# Design notebook: a minibinder for a Streptomyces acetyltransferase

The target is an acetyltransferase from Streptomyces, possibly one domain of the full protein.

Target sequence: MVGHIAVNSPQPEEEVARLWRETSGDDDSHIGVLARLFVAREARKASVGKLLMEAATAFARERHLRLVLEVLTKDAAAIRLYERLGWQRIGEAVHTFGGKQVDAVCFVAPA

Starting binder sequence: QSSEKAKLIIFQLGGRTFFFLDYGDEVDDEVLESALAGFSKEDKEKIKNVLKSYKTPKEIKKELSKLYKSEKDFFAYAVN

Structure prediction before any mutation:
């Protein structure tokens, strides 16, 4: 197992799910939160992240889920991948780690 | 041996749907730790042991079902 991604049900505290509900009128039963994309250092090929994203997207489509995600703005490689896959920016969020604020970008999967 | 196929292992546990990409060789500990974030230390160890000890989706589903008494969808693909 060299890479992983997850699809979660929306949590009340998740900004990306709130932003999408307010934009679309969708309820939580039609929203999936993509999280925890991780690829092992030795397996960092351009296709592993793409394969995981494509699998999660196909899963969501079959279940009528619209996928959303948050990604730290410093994660340029992930942002480039999401933009290449046609994901659209829908807003921003700020998180705090150890007293420092970090910015995140919120995306929605293409329709 | 020039043709190597990845498997996509998918299962649901604790309200999370996991998607693992598996080339059949190793289970990377950082991948598991990232995937299992938020689980208790006890649950992490139990789930990691299953994922490291068993190779087939059917076996993994069987062993996770013993631990958590739940029915989850589990399947694998060949990915080129």

Every structure and every effect on binding described here is computed; none has been measured in a laboratory.

## Round 1: arginine 16 to tyrosine, phenylalanine 19 to isoleucine, serine 34 to phenylalanine

Two of these binder positions lie in the second strand. Arg16 touches the target's Ala6 but sits near Arg36, a like charge. Phe19 pairs with the target's Ile5 through a backbone hydrogen bond and contacts Ile5, Val7, Ala55, Ala56 and Phe59. Ser34, in the first helix, meets the target's Phe38.

The set is disfavored by the calculation, so the starting design remains the incumbent. Tyr16 now meets Asn8 instead of Ala6. Ile19 keeps its backbone bond but loses Val7 and Phe59. Phe34 gains Arg36 while keeping Phe38. The contacts do not show which change costs most.

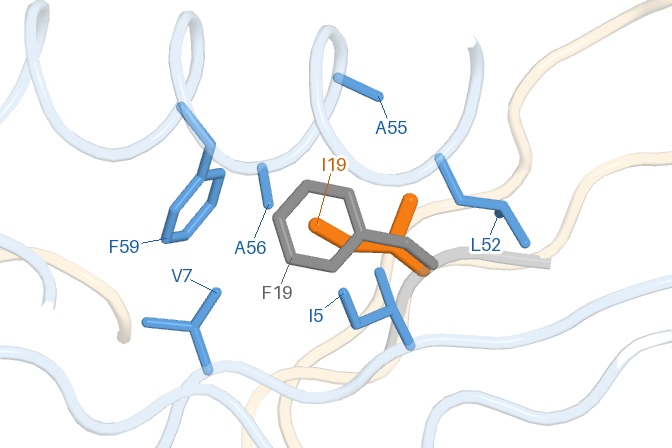
Binder phenylalanine 19 to isoleucine, old side chain gray and new one orange, with target residues Ile5, Val7, Leu52, Ala55, Ala56 and Phe59 in blue. These views use one predicted model apiece and draw its polar contacts as dashes; some don't hold up in repeat predictions, and the text doesn't count them.

## Round 2: glycine 15 to leucine, arginine 16 to glutamine, phenylalanine 20 to alanine

Gly15, in the loop before the second strand, lightly touches the target's Val7, Asn8 and Ser9. Arg16 is as before, and Phe20, further along the strand, lies against the target's Met1 and His4.

The calculation strongly disfavors the combination, and the incumbent stays. The model no longer places the binder reliably, so there are no new contacts to read. Replacing Phe20's large ring with a small methyl group may contribute, though the three changes cannot be separated.

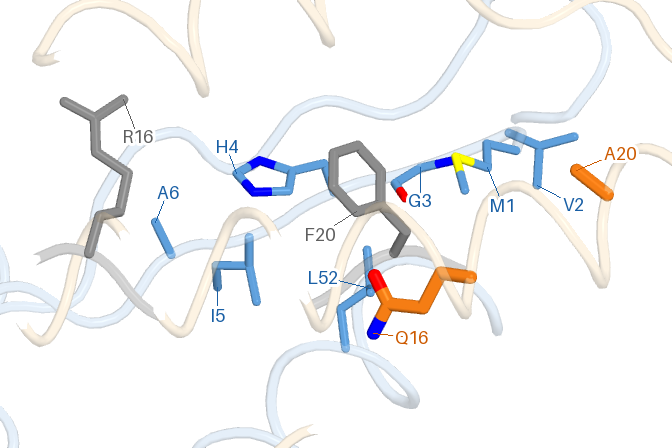
Binder arginine 16 to glutamine and phenylalanine 20 to alanine, laid onto the earlier design's pose, with target residues Met1, Val2, Gly3, His4, Ile5, Ala6 and Leu52.

## Round 3: phenylalanine 19 to tyrosine, phenylalanine 20 to tryptophan, glutamate 30 to glutamine

Phe19 and Phe20 are neighbors in the second strand, with the target contacts already described. Glu30, in the first helix, touches the target's Phe38.

This set, too, is strongly disfavored by the calculation and is not carried forward. Again the predicted placement is unreliable. One possible reason is that Tyr19 brings a polar hydroxyl into largely nonpolar surroundings.

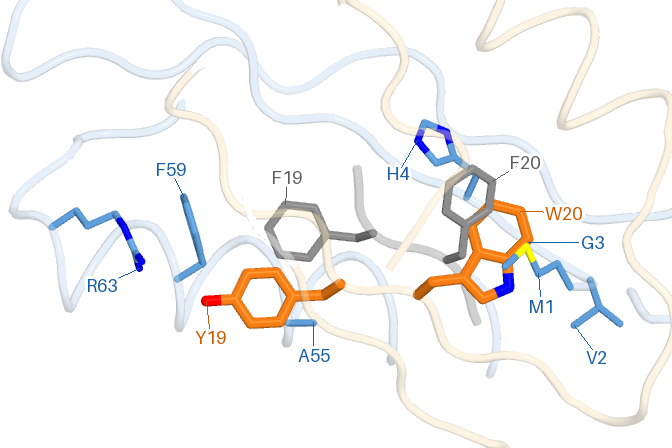
Binder phenylalanine 19 to tyrosine and phenylalanine 20 to tryptophan, laid onto the earlier design's pose, with target residues Met1, Val2, Gly3, His4, Ala55, Phe59 and Arg63.

## Round 4: phenylalanine 19 to isoleucine, serine 34 to asparagine, alanine 37 to glutamate

Phe19 and Ser34 have the roles given above. Ala37, in the loop after the first helix, makes only slight contact with the target's Arg36.

The trio is favored by the calculation and becomes the new incumbent. Ile19 keeps its backbone bond to Ile5 and its contacts with Ile5, Ala55, Ala56 and Phe59, losing only Val7. Asn34 still meets Phe38, and Glu37 rests against Arg36. Glu37's negative charge beside a positive one may help, but no variant isolates it.

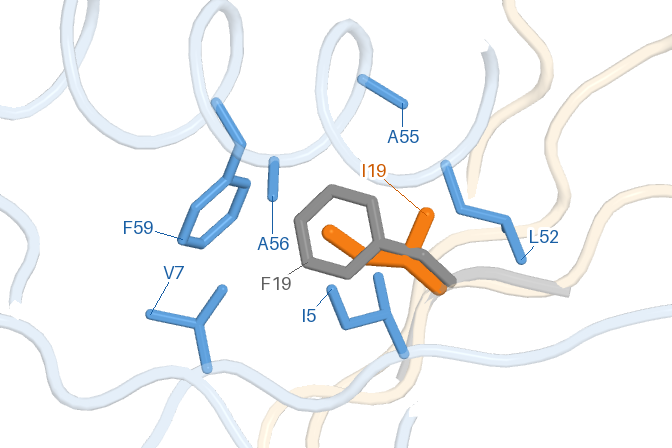
Binder phenylalanine 19 to isoleucine, with target residues Ile5, Val7, Leu52, Ala55, Ala56 and Phe59.

## Round 5: leucine 21 to alanine, glutamate 26 to lysine, aspartate 73 to asparagine

Leu21, in the second strand, shares backbone hydrogen bonds with the target's Val2 and Gly3, and its side chain meets Val48 and Leu51. Glu26, in the following loop, has a backbone bond with Met1. Asp73, in a distant loop, has no steady target contact.

The result is neutral by the calculation, so the incumbent is kept. Ala21 preserves the backbone bonds and now meets Gly3 and Leu52. Lys26 forms a salt bridge with the target's Glu42, while Ile19 loses Phe59. The gain in charge pairing may be offset by losses elsewhere.

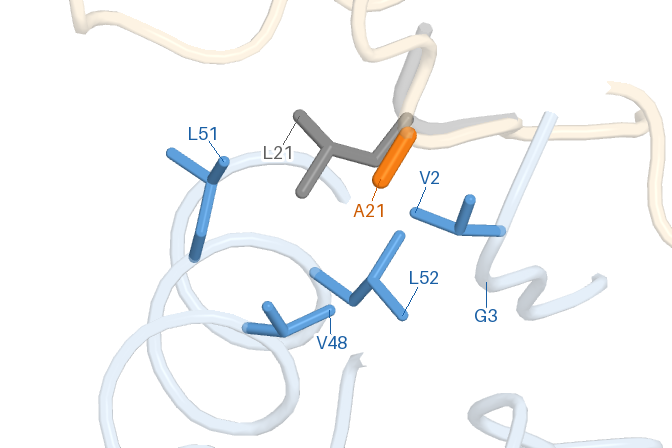
Binder leucine 21 to alanine, with target residues Val2, Gly3, Val48, Leu51 and Leu52.

## Round 6: phenylalanine 18 to isoleucine, leucine 51 to phenylalanine, serine 53 to lysine

Phe18, in the second strand, lies against the target's His4. Leu51, in the second helix, touches Met1, and Ser53 in the same helix has no steady target contact.

The calculation strongly disfavors this set; the incumbent does not change. Ile18 has only faint contact with His4, Ile5 and Ala6. Phe51 still reaches Met1, and Lys53 reaches nothing. The binder's Asp28 also loses its backbone bond with Met1 and its contact with Ala40. Isoleucine offers His4 neither an aromatic ring nor a polar group, which may matter.

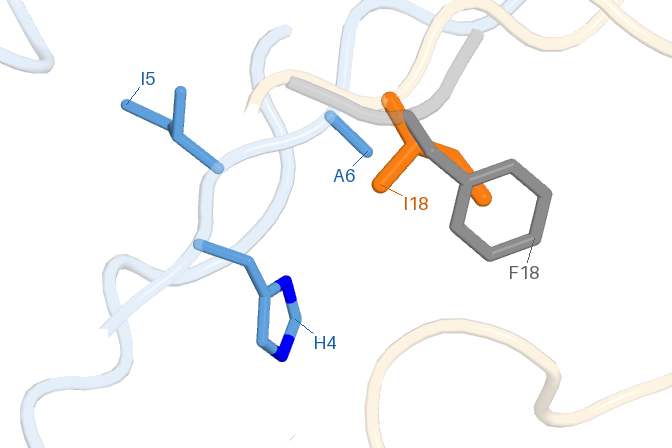
Binder phenylalanine 18 to isoleucine, with target residues His4, Ile5 and Ala6.

## Round 7: phenylalanine 18 to serine, valine 27 to phenylalanine, valine 31 to glutamine

Phe18 faces His4. Val27, in the loop before the first helix, touches the target's Met1. Val31, in that helix, contacts Val2, Gly3, Phe38 and Ala40.

Strongly disfavored by the calculation, these substitutions are dropped. Ser18 does form a hydrogen bond to His4, but Phe27 has no steady target contact, and Gln31 only grazes Phe38, Ala40 and Arg41. Asp28 loses its backbone bond with Met1. A likely contributor is the polar Gln31, which replaces a side chain with mostly nonpolar contacts.

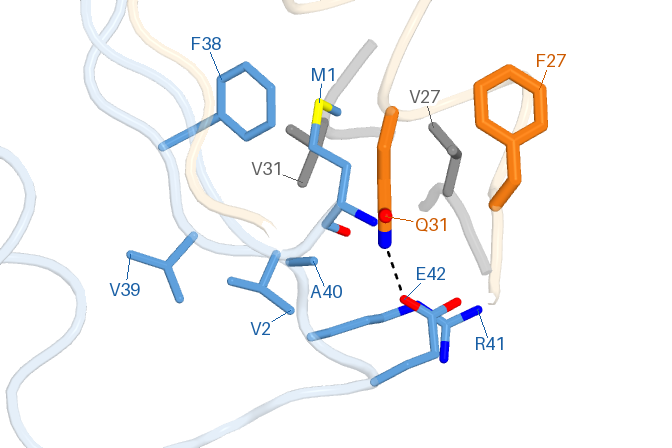
Binder valine 31 to glutamine and valine 27 to phenylalanine, with target residues Met1, Val2, Phe38, Val39, Ala40, Arg41 and Glu42.

## Round 8: arginine 16 to valine, leucine 32 to phenylalanine, asparagine 34 to alanine

Arg16 touches the target's Ala6 near Arg36. Leu32, in the first helix, has slight contact with Met1, and Asn34 meets Phe38.

The calculation disfavors the trio, leaving the incumbent in place. Val16 shifts to Asn8, Phe32 loses steady contact, and Ala34 keeps Phe38. Elsewhere, Ile19 loses Phe59 and Glu37 loses Arg36. Losing that last contact, between opposite charges, may be part of the cost.

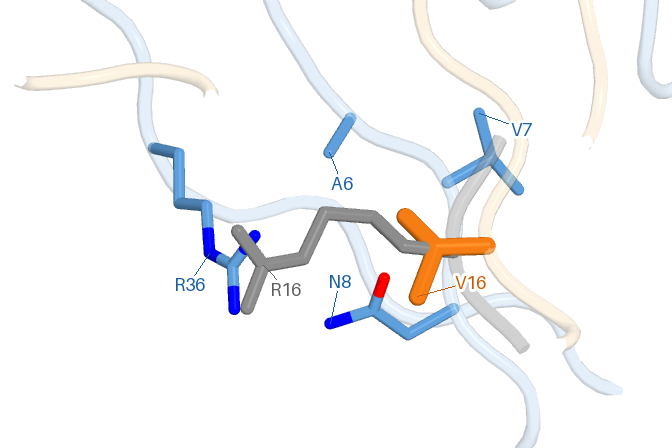
Binder arginine 16 to valine, with target residues Ala6, Val7, Asn8 and Arg36.

## Round 9: threonine 17 to arginine, isoleucine 19 to serine, valine 27 to methionine

Thr17, in the second strand, shares a backbone bond with the target's Val7 and touches Val7 and Phe59. Ile19 pairs with Ile5 and sits among Ile5, Ala55, Ala56 and Phe59. Val27 touches Met1.

This combination is strongly disfavored by the calculation, and the incumbent stands. No reliable placement survives. Ser19 is small and polar where the target offers nonpolar side chains, a plausible but unisolated cause.

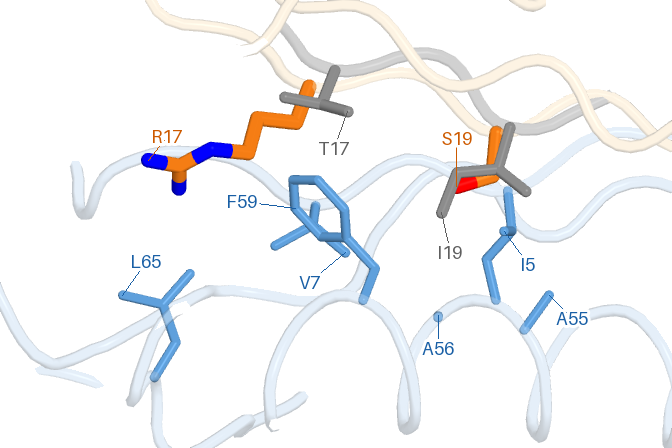
Binder isoleucine 19 to serine and threonine 17 to arginine, with target residues Ile5, Val7, Ala55, Ala56, Phe59 and Leu65.

## Round 10: phenylalanine 18 to serine, leucine 21 to alanine, glutamate 26 to lysine

All three substitutions have appeared before, in other company. Phe18 faces the target's His4, Leu21 meets Val48 and Leu51 besides its backbone bonds, and Glu26 has its backbone bond with Met1.

Together they are favored by the calculation and form the new incumbent. Ser18 both touches and hydrogen-bonds to His4. Ala21 keeps its backbone bonds and meets Leu52, while Lys26 has only light contact with Met1. The backbones of Gly15 and Asn34 gain hydrogen bonds, to Ser9 and Arg36 respectively. A polar partner for His4 may help, although Ser18 also appears in a disfavored set.

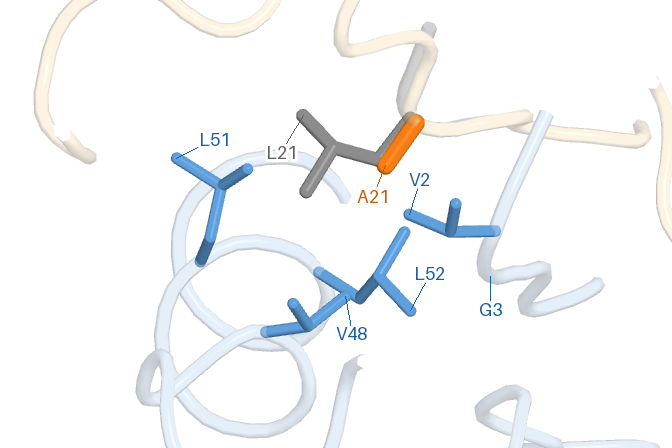
Binder leucine 21 to alanine, with target residues Val2, Gly3, Val48, Leu51 and Leu52.

## Round 11: serine 18 to threonine, aspartate 28 to serine, phenylalanine 75 to glutamate

Ser18 hydrogen-bonds to the target's His4. Asp28, in the loop before the first helix, has a backbone bond with Met1 and touches Ala40, but lies near the like-charged Glu42. Phe75, in the third strand, meets Phe59.

The calculation strongly disfavors the set, so nothing is carried forward. Thr18 still touches His4 without the hydrogen bond. Ser28 keeps its backbone bond but loses Ala40, and Glu75 has no steady target contact. Exchanging an aromatic ring for a charge beside Phe59 may be costly.

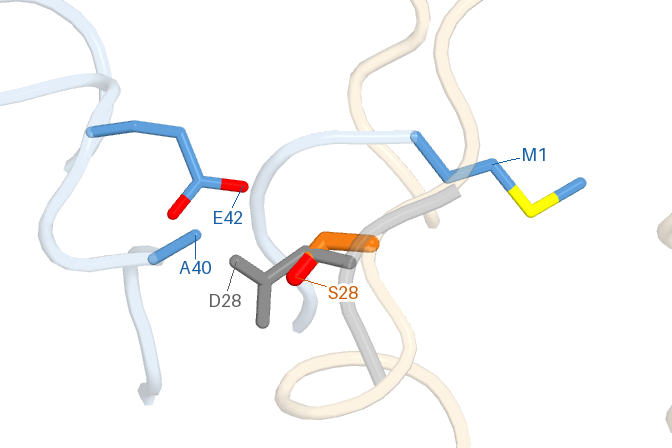
Binder aspartate 28 to serine, with target residues Met1, Ala40 and Glu42.

## Round 12: isoleucine 9 to valine, glutamate 30 to leucine, leucine 51 to methionine

Ile9, in the first strand, and Leu51, in the second helix, both touch the target's Met1. Glu30 touches Phe38.

These substitutions are strongly disfavored by the calculation, and the incumbent remains. Yet all three new side chains keep their predecessors' contacts. Phe75 loses Phe59, and Asn34 exchanges its backbone's bond to Arg36 for one from its side chain to Arg36's backbone. These shifts do not clearly explain so large a drop.

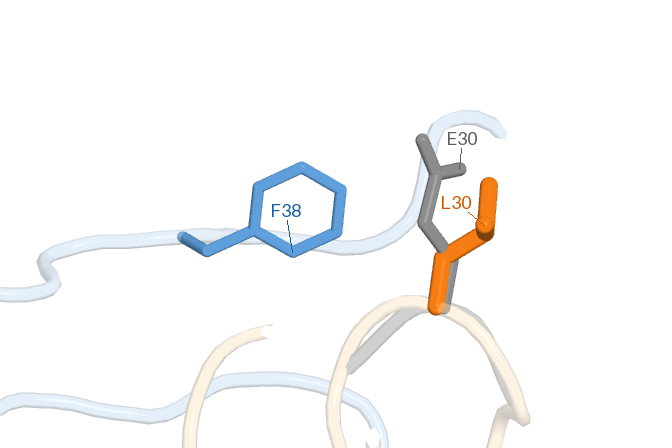
Binder glutamate 30 to leucine, with target residue Phe38.

## Round 13: arginine 16 to lysine, aspartate 25 to asparagine, aspartate 28 to glutamate

Arg16 touches the target's Ala6 and Asn8, still near Arg36. Asp25, in the loop after the second strand, has no steady target contact. Asp28 has its Met1 backbone bond and Ala40 contact.

The calculation strongly disfavors the trio; the incumbent is unchanged. Lys16 makes only slight contact with Val7 and Asn8. Glu28 keeps its old contacts, including the uneasy closeness to Glu42, and adds Val2. Asn34 loses its backbone's bond to Arg36. The contacts alone do not settle the cause.

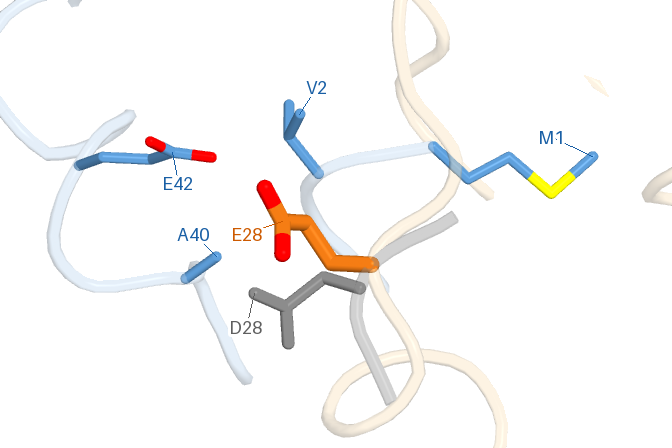
Binder aspartate 28 to glutamate, with target residues Met1, Val2, Ala40 and Glu42.

## Round 14: arginine 16 to methionine, glutamate 30 to alanine, phenylalanine 75 to leucine

Arg16 touches the target's Ala6 and Asn8, Glu30 touches Phe38, and Phe75 meets Phe59.

Once more the set is strongly disfavored by the calculation and set aside. Met16 keeps both contacts and removes the like charge near Arg36; Ala30 keeps Phe38. Leu75, however, loses Phe59 and only brushes Arg63. Losing an aromatic partner for Phe59 is a possible reason.

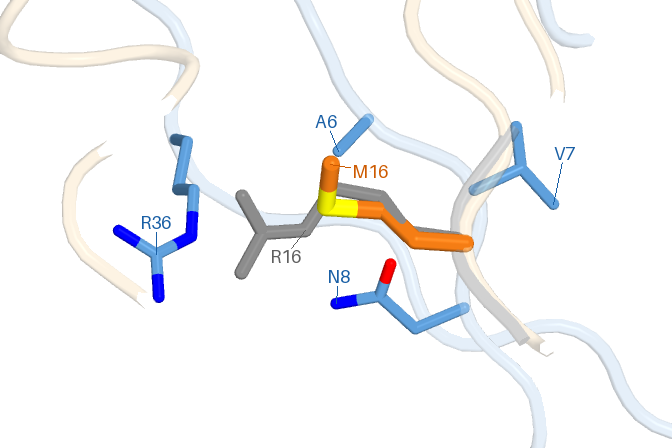
Binder arginine 16 to methionine, with target residues Ala6, Val7, Asn8 and Arg36.

## Round 15: isoleucine 10 to tyrosine, lysine 61 to alanine, leucine 64 to phenylalanine

Ile10 is in the first strand; Lys61 and Leu64 are in the third helix. None has a steady target contact.

The trio is favored by the calculation and becomes the incumbent. Tyr10 now touches the target's Phe59, while Ala61 and Phe64 remain without target contacts. The new aromatic contact is a plausible source of the gain, but effects of the helix changes within the binder cannot be excluded.

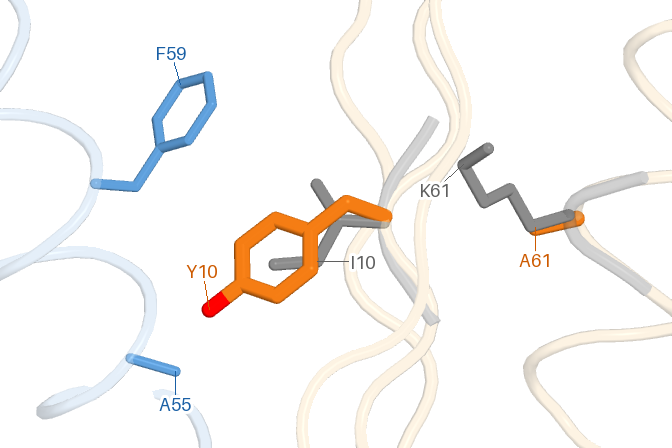
Binder isoleucine 10 to tyrosine and lysine 61 to alanine, with target residues Ala55 and Phe59.

## Round 16: leucine 8 to glutamate, arginine 16 to methionine, phenylalanine 20 to tryptophan

Leu8, in the first strand, lightly touches the target's Ala55. Arg16 meets Ala6 and Asn8, and Phe20 meets Met1 and His4.

The calculation strongly disfavors the combination, and the incumbent holds. The binder has no dependable predicted placement. Glu8 puts a charge near nonpolar Ala55, which may contribute; Trp20 was also present in an earlier set that lost its placement.

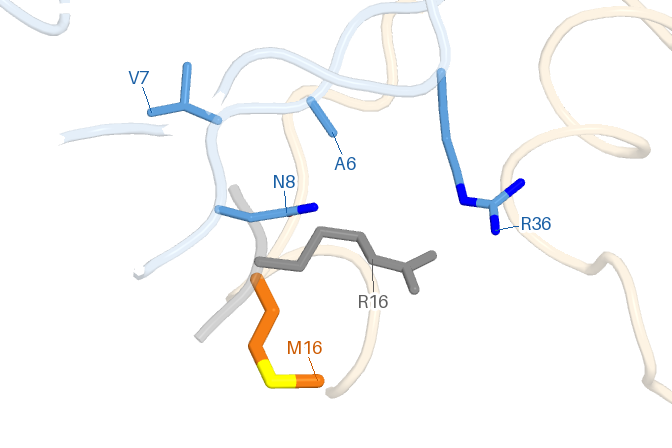
Binder arginine 16 to methionine, laid onto the earlier design's pose, with target residues Ala6, Val7, Asn8 and Arg36.

## Round 17: arginine 16 to lysine, alanine 21 to lysine, lysine 26 to asparagine

Arg16 meets the target's Ala6 and Asn8. Ala21 has backbone bonds with Val2 and Gly3 and touches Gly3 and Leu52. Lys26 has a backbone bond with Met1.

The set is disfavored by the calculation and not adopted. Lys16 keeps Asn8 but loses Ala6. Lys21 retains its backbone bonds and touches Val2, Gly3 and Leu51, while Asn26 keeps its bond with Met1. A charged Lys21 among nonpolar neighbors may be unfavorable.

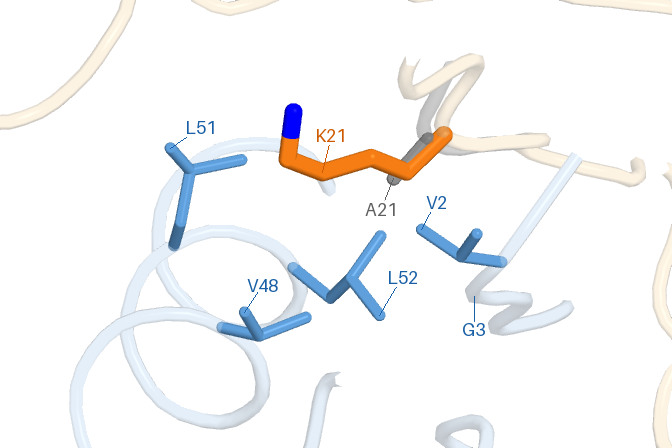
Binder alanine 21 to lysine, with target residues Val2, Gly3, Val48, Leu51 and Leu52.

## Round 18: isoleucine 9 to valine, arginine 16 to alanine, leucine 32 to tyrosine

Ile9 and Leu32 both touch the target's Met1, and Arg16 meets Ala6 and Asn8.

Strongly disfavored by the calculation, the set leaves the incumbent untouched. Val9 and Tyr32 still reach Met1, but Ala16 has only faint contact with Val7 and Asn8, and Asp28 loses Ala40. Alanine's short side chain may be too small to replace arginine here.

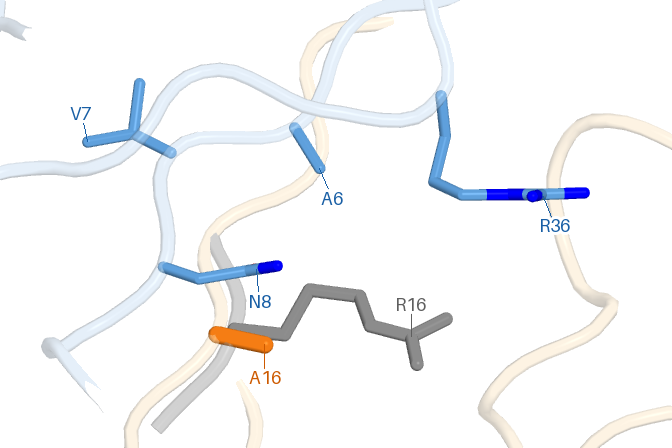
Binder arginine 16 to alanine, with target residues Ala6, Val7, Asn8 and Arg36.

## Round 19: phenylalanine 20 to methionine, aspartate 28 to glutamate, glutamate 37 to aspartate

Phe20 touches the target's Met1 and His4. Asp28 has its Met1 backbone bond and Ala40 contact near Glu42, and Glu37 rests against Arg36.

The calculation disfavors the trio, and the incumbent stays. Met20 keeps Met1 but loses His4. Glu28 adds Val2, and Asp37 gains a salt bridge with Arg36. Ile9 and Asp22 both lose Met1. The missing aromatic contact with His4 may outweigh the added charge pairing.

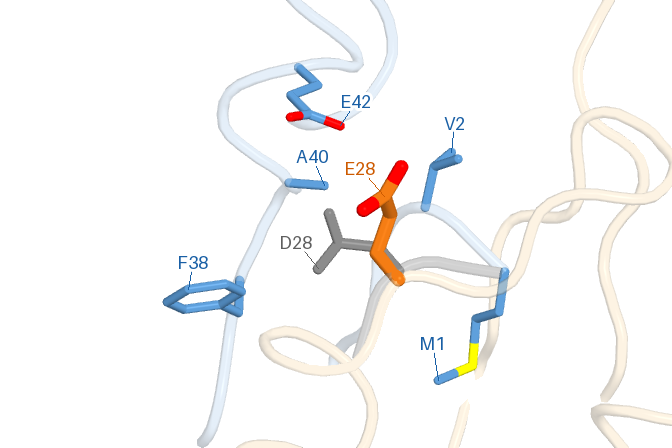
Binder aspartate 28 to glutamate, with target residues Met1, Val2, Phe38, Ala40 and Glu42.

## The best design

The overall best is the incumbent formed in round 15, strongly favored by the calculation over the starting design. It combines the substitutions of rounds 4, 10 and 15.

Final binder sequence: QSSEKAKLIYFQLGGRTSIFADYGDKVDDEVLENALEGFSKEDKEKIKNVLKSYKTPKEIAKEFSKLYKSEKDFFAYAVN

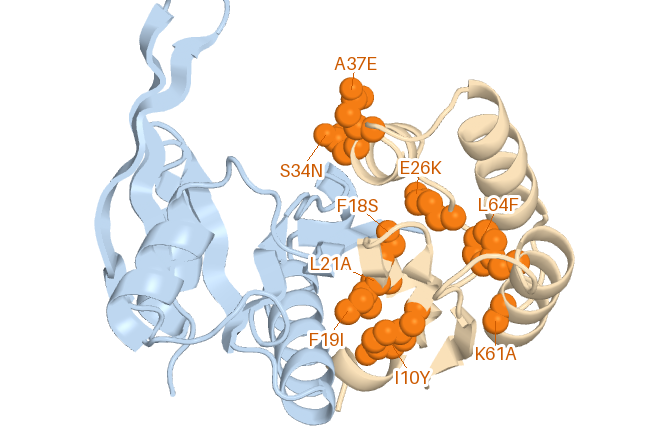
The whole final complex, with the target pale blue, the binder pale orange, and side chains that differ from the start shown as orange spheres.

## What this target wants from a binder

The predictions favor a binder whose second strand pairs with the target's edge from Val2 to Val7. Thr17, residue 19 and residue 21 supply the backbone bonds. At 19, they favor a nonpolar side chain: isoleucine appears in a favored set, whereas tyrosine and serine appear in sets without a reliable placement. At 21, small alanine is accepted, and lysine appears only in a disfavored set.

Facing the target's His4, serine 18 is carried forward, while isoleucine and threonine are not. Phe20 is best kept: alanine, tryptophan and methionine all occur in disfavored sets. Around the target's Phe59, the predictions favor aromatic side chains, with Tyr10 gained and Phe75 retained.

In the first helix, Val31 suits the nonpolar surface around Val2, Gly3, Phe38 and Ala40. Just beyond it, an acidic residue at 37 suits Arg36, with glutamate the form carried forward. Arg16 and Asp28 are less easily explained. Each lies near a like charge, yet every set that replaces either is disfavored, so caution favors keeping both.

What the predictions advise against is placing polar or charged side chains in the nonpolar contacts at 19, 21, 31 and 75, and judging a change by its contacts alone. Because substitutions came in threes, these remain leads to test one at a time.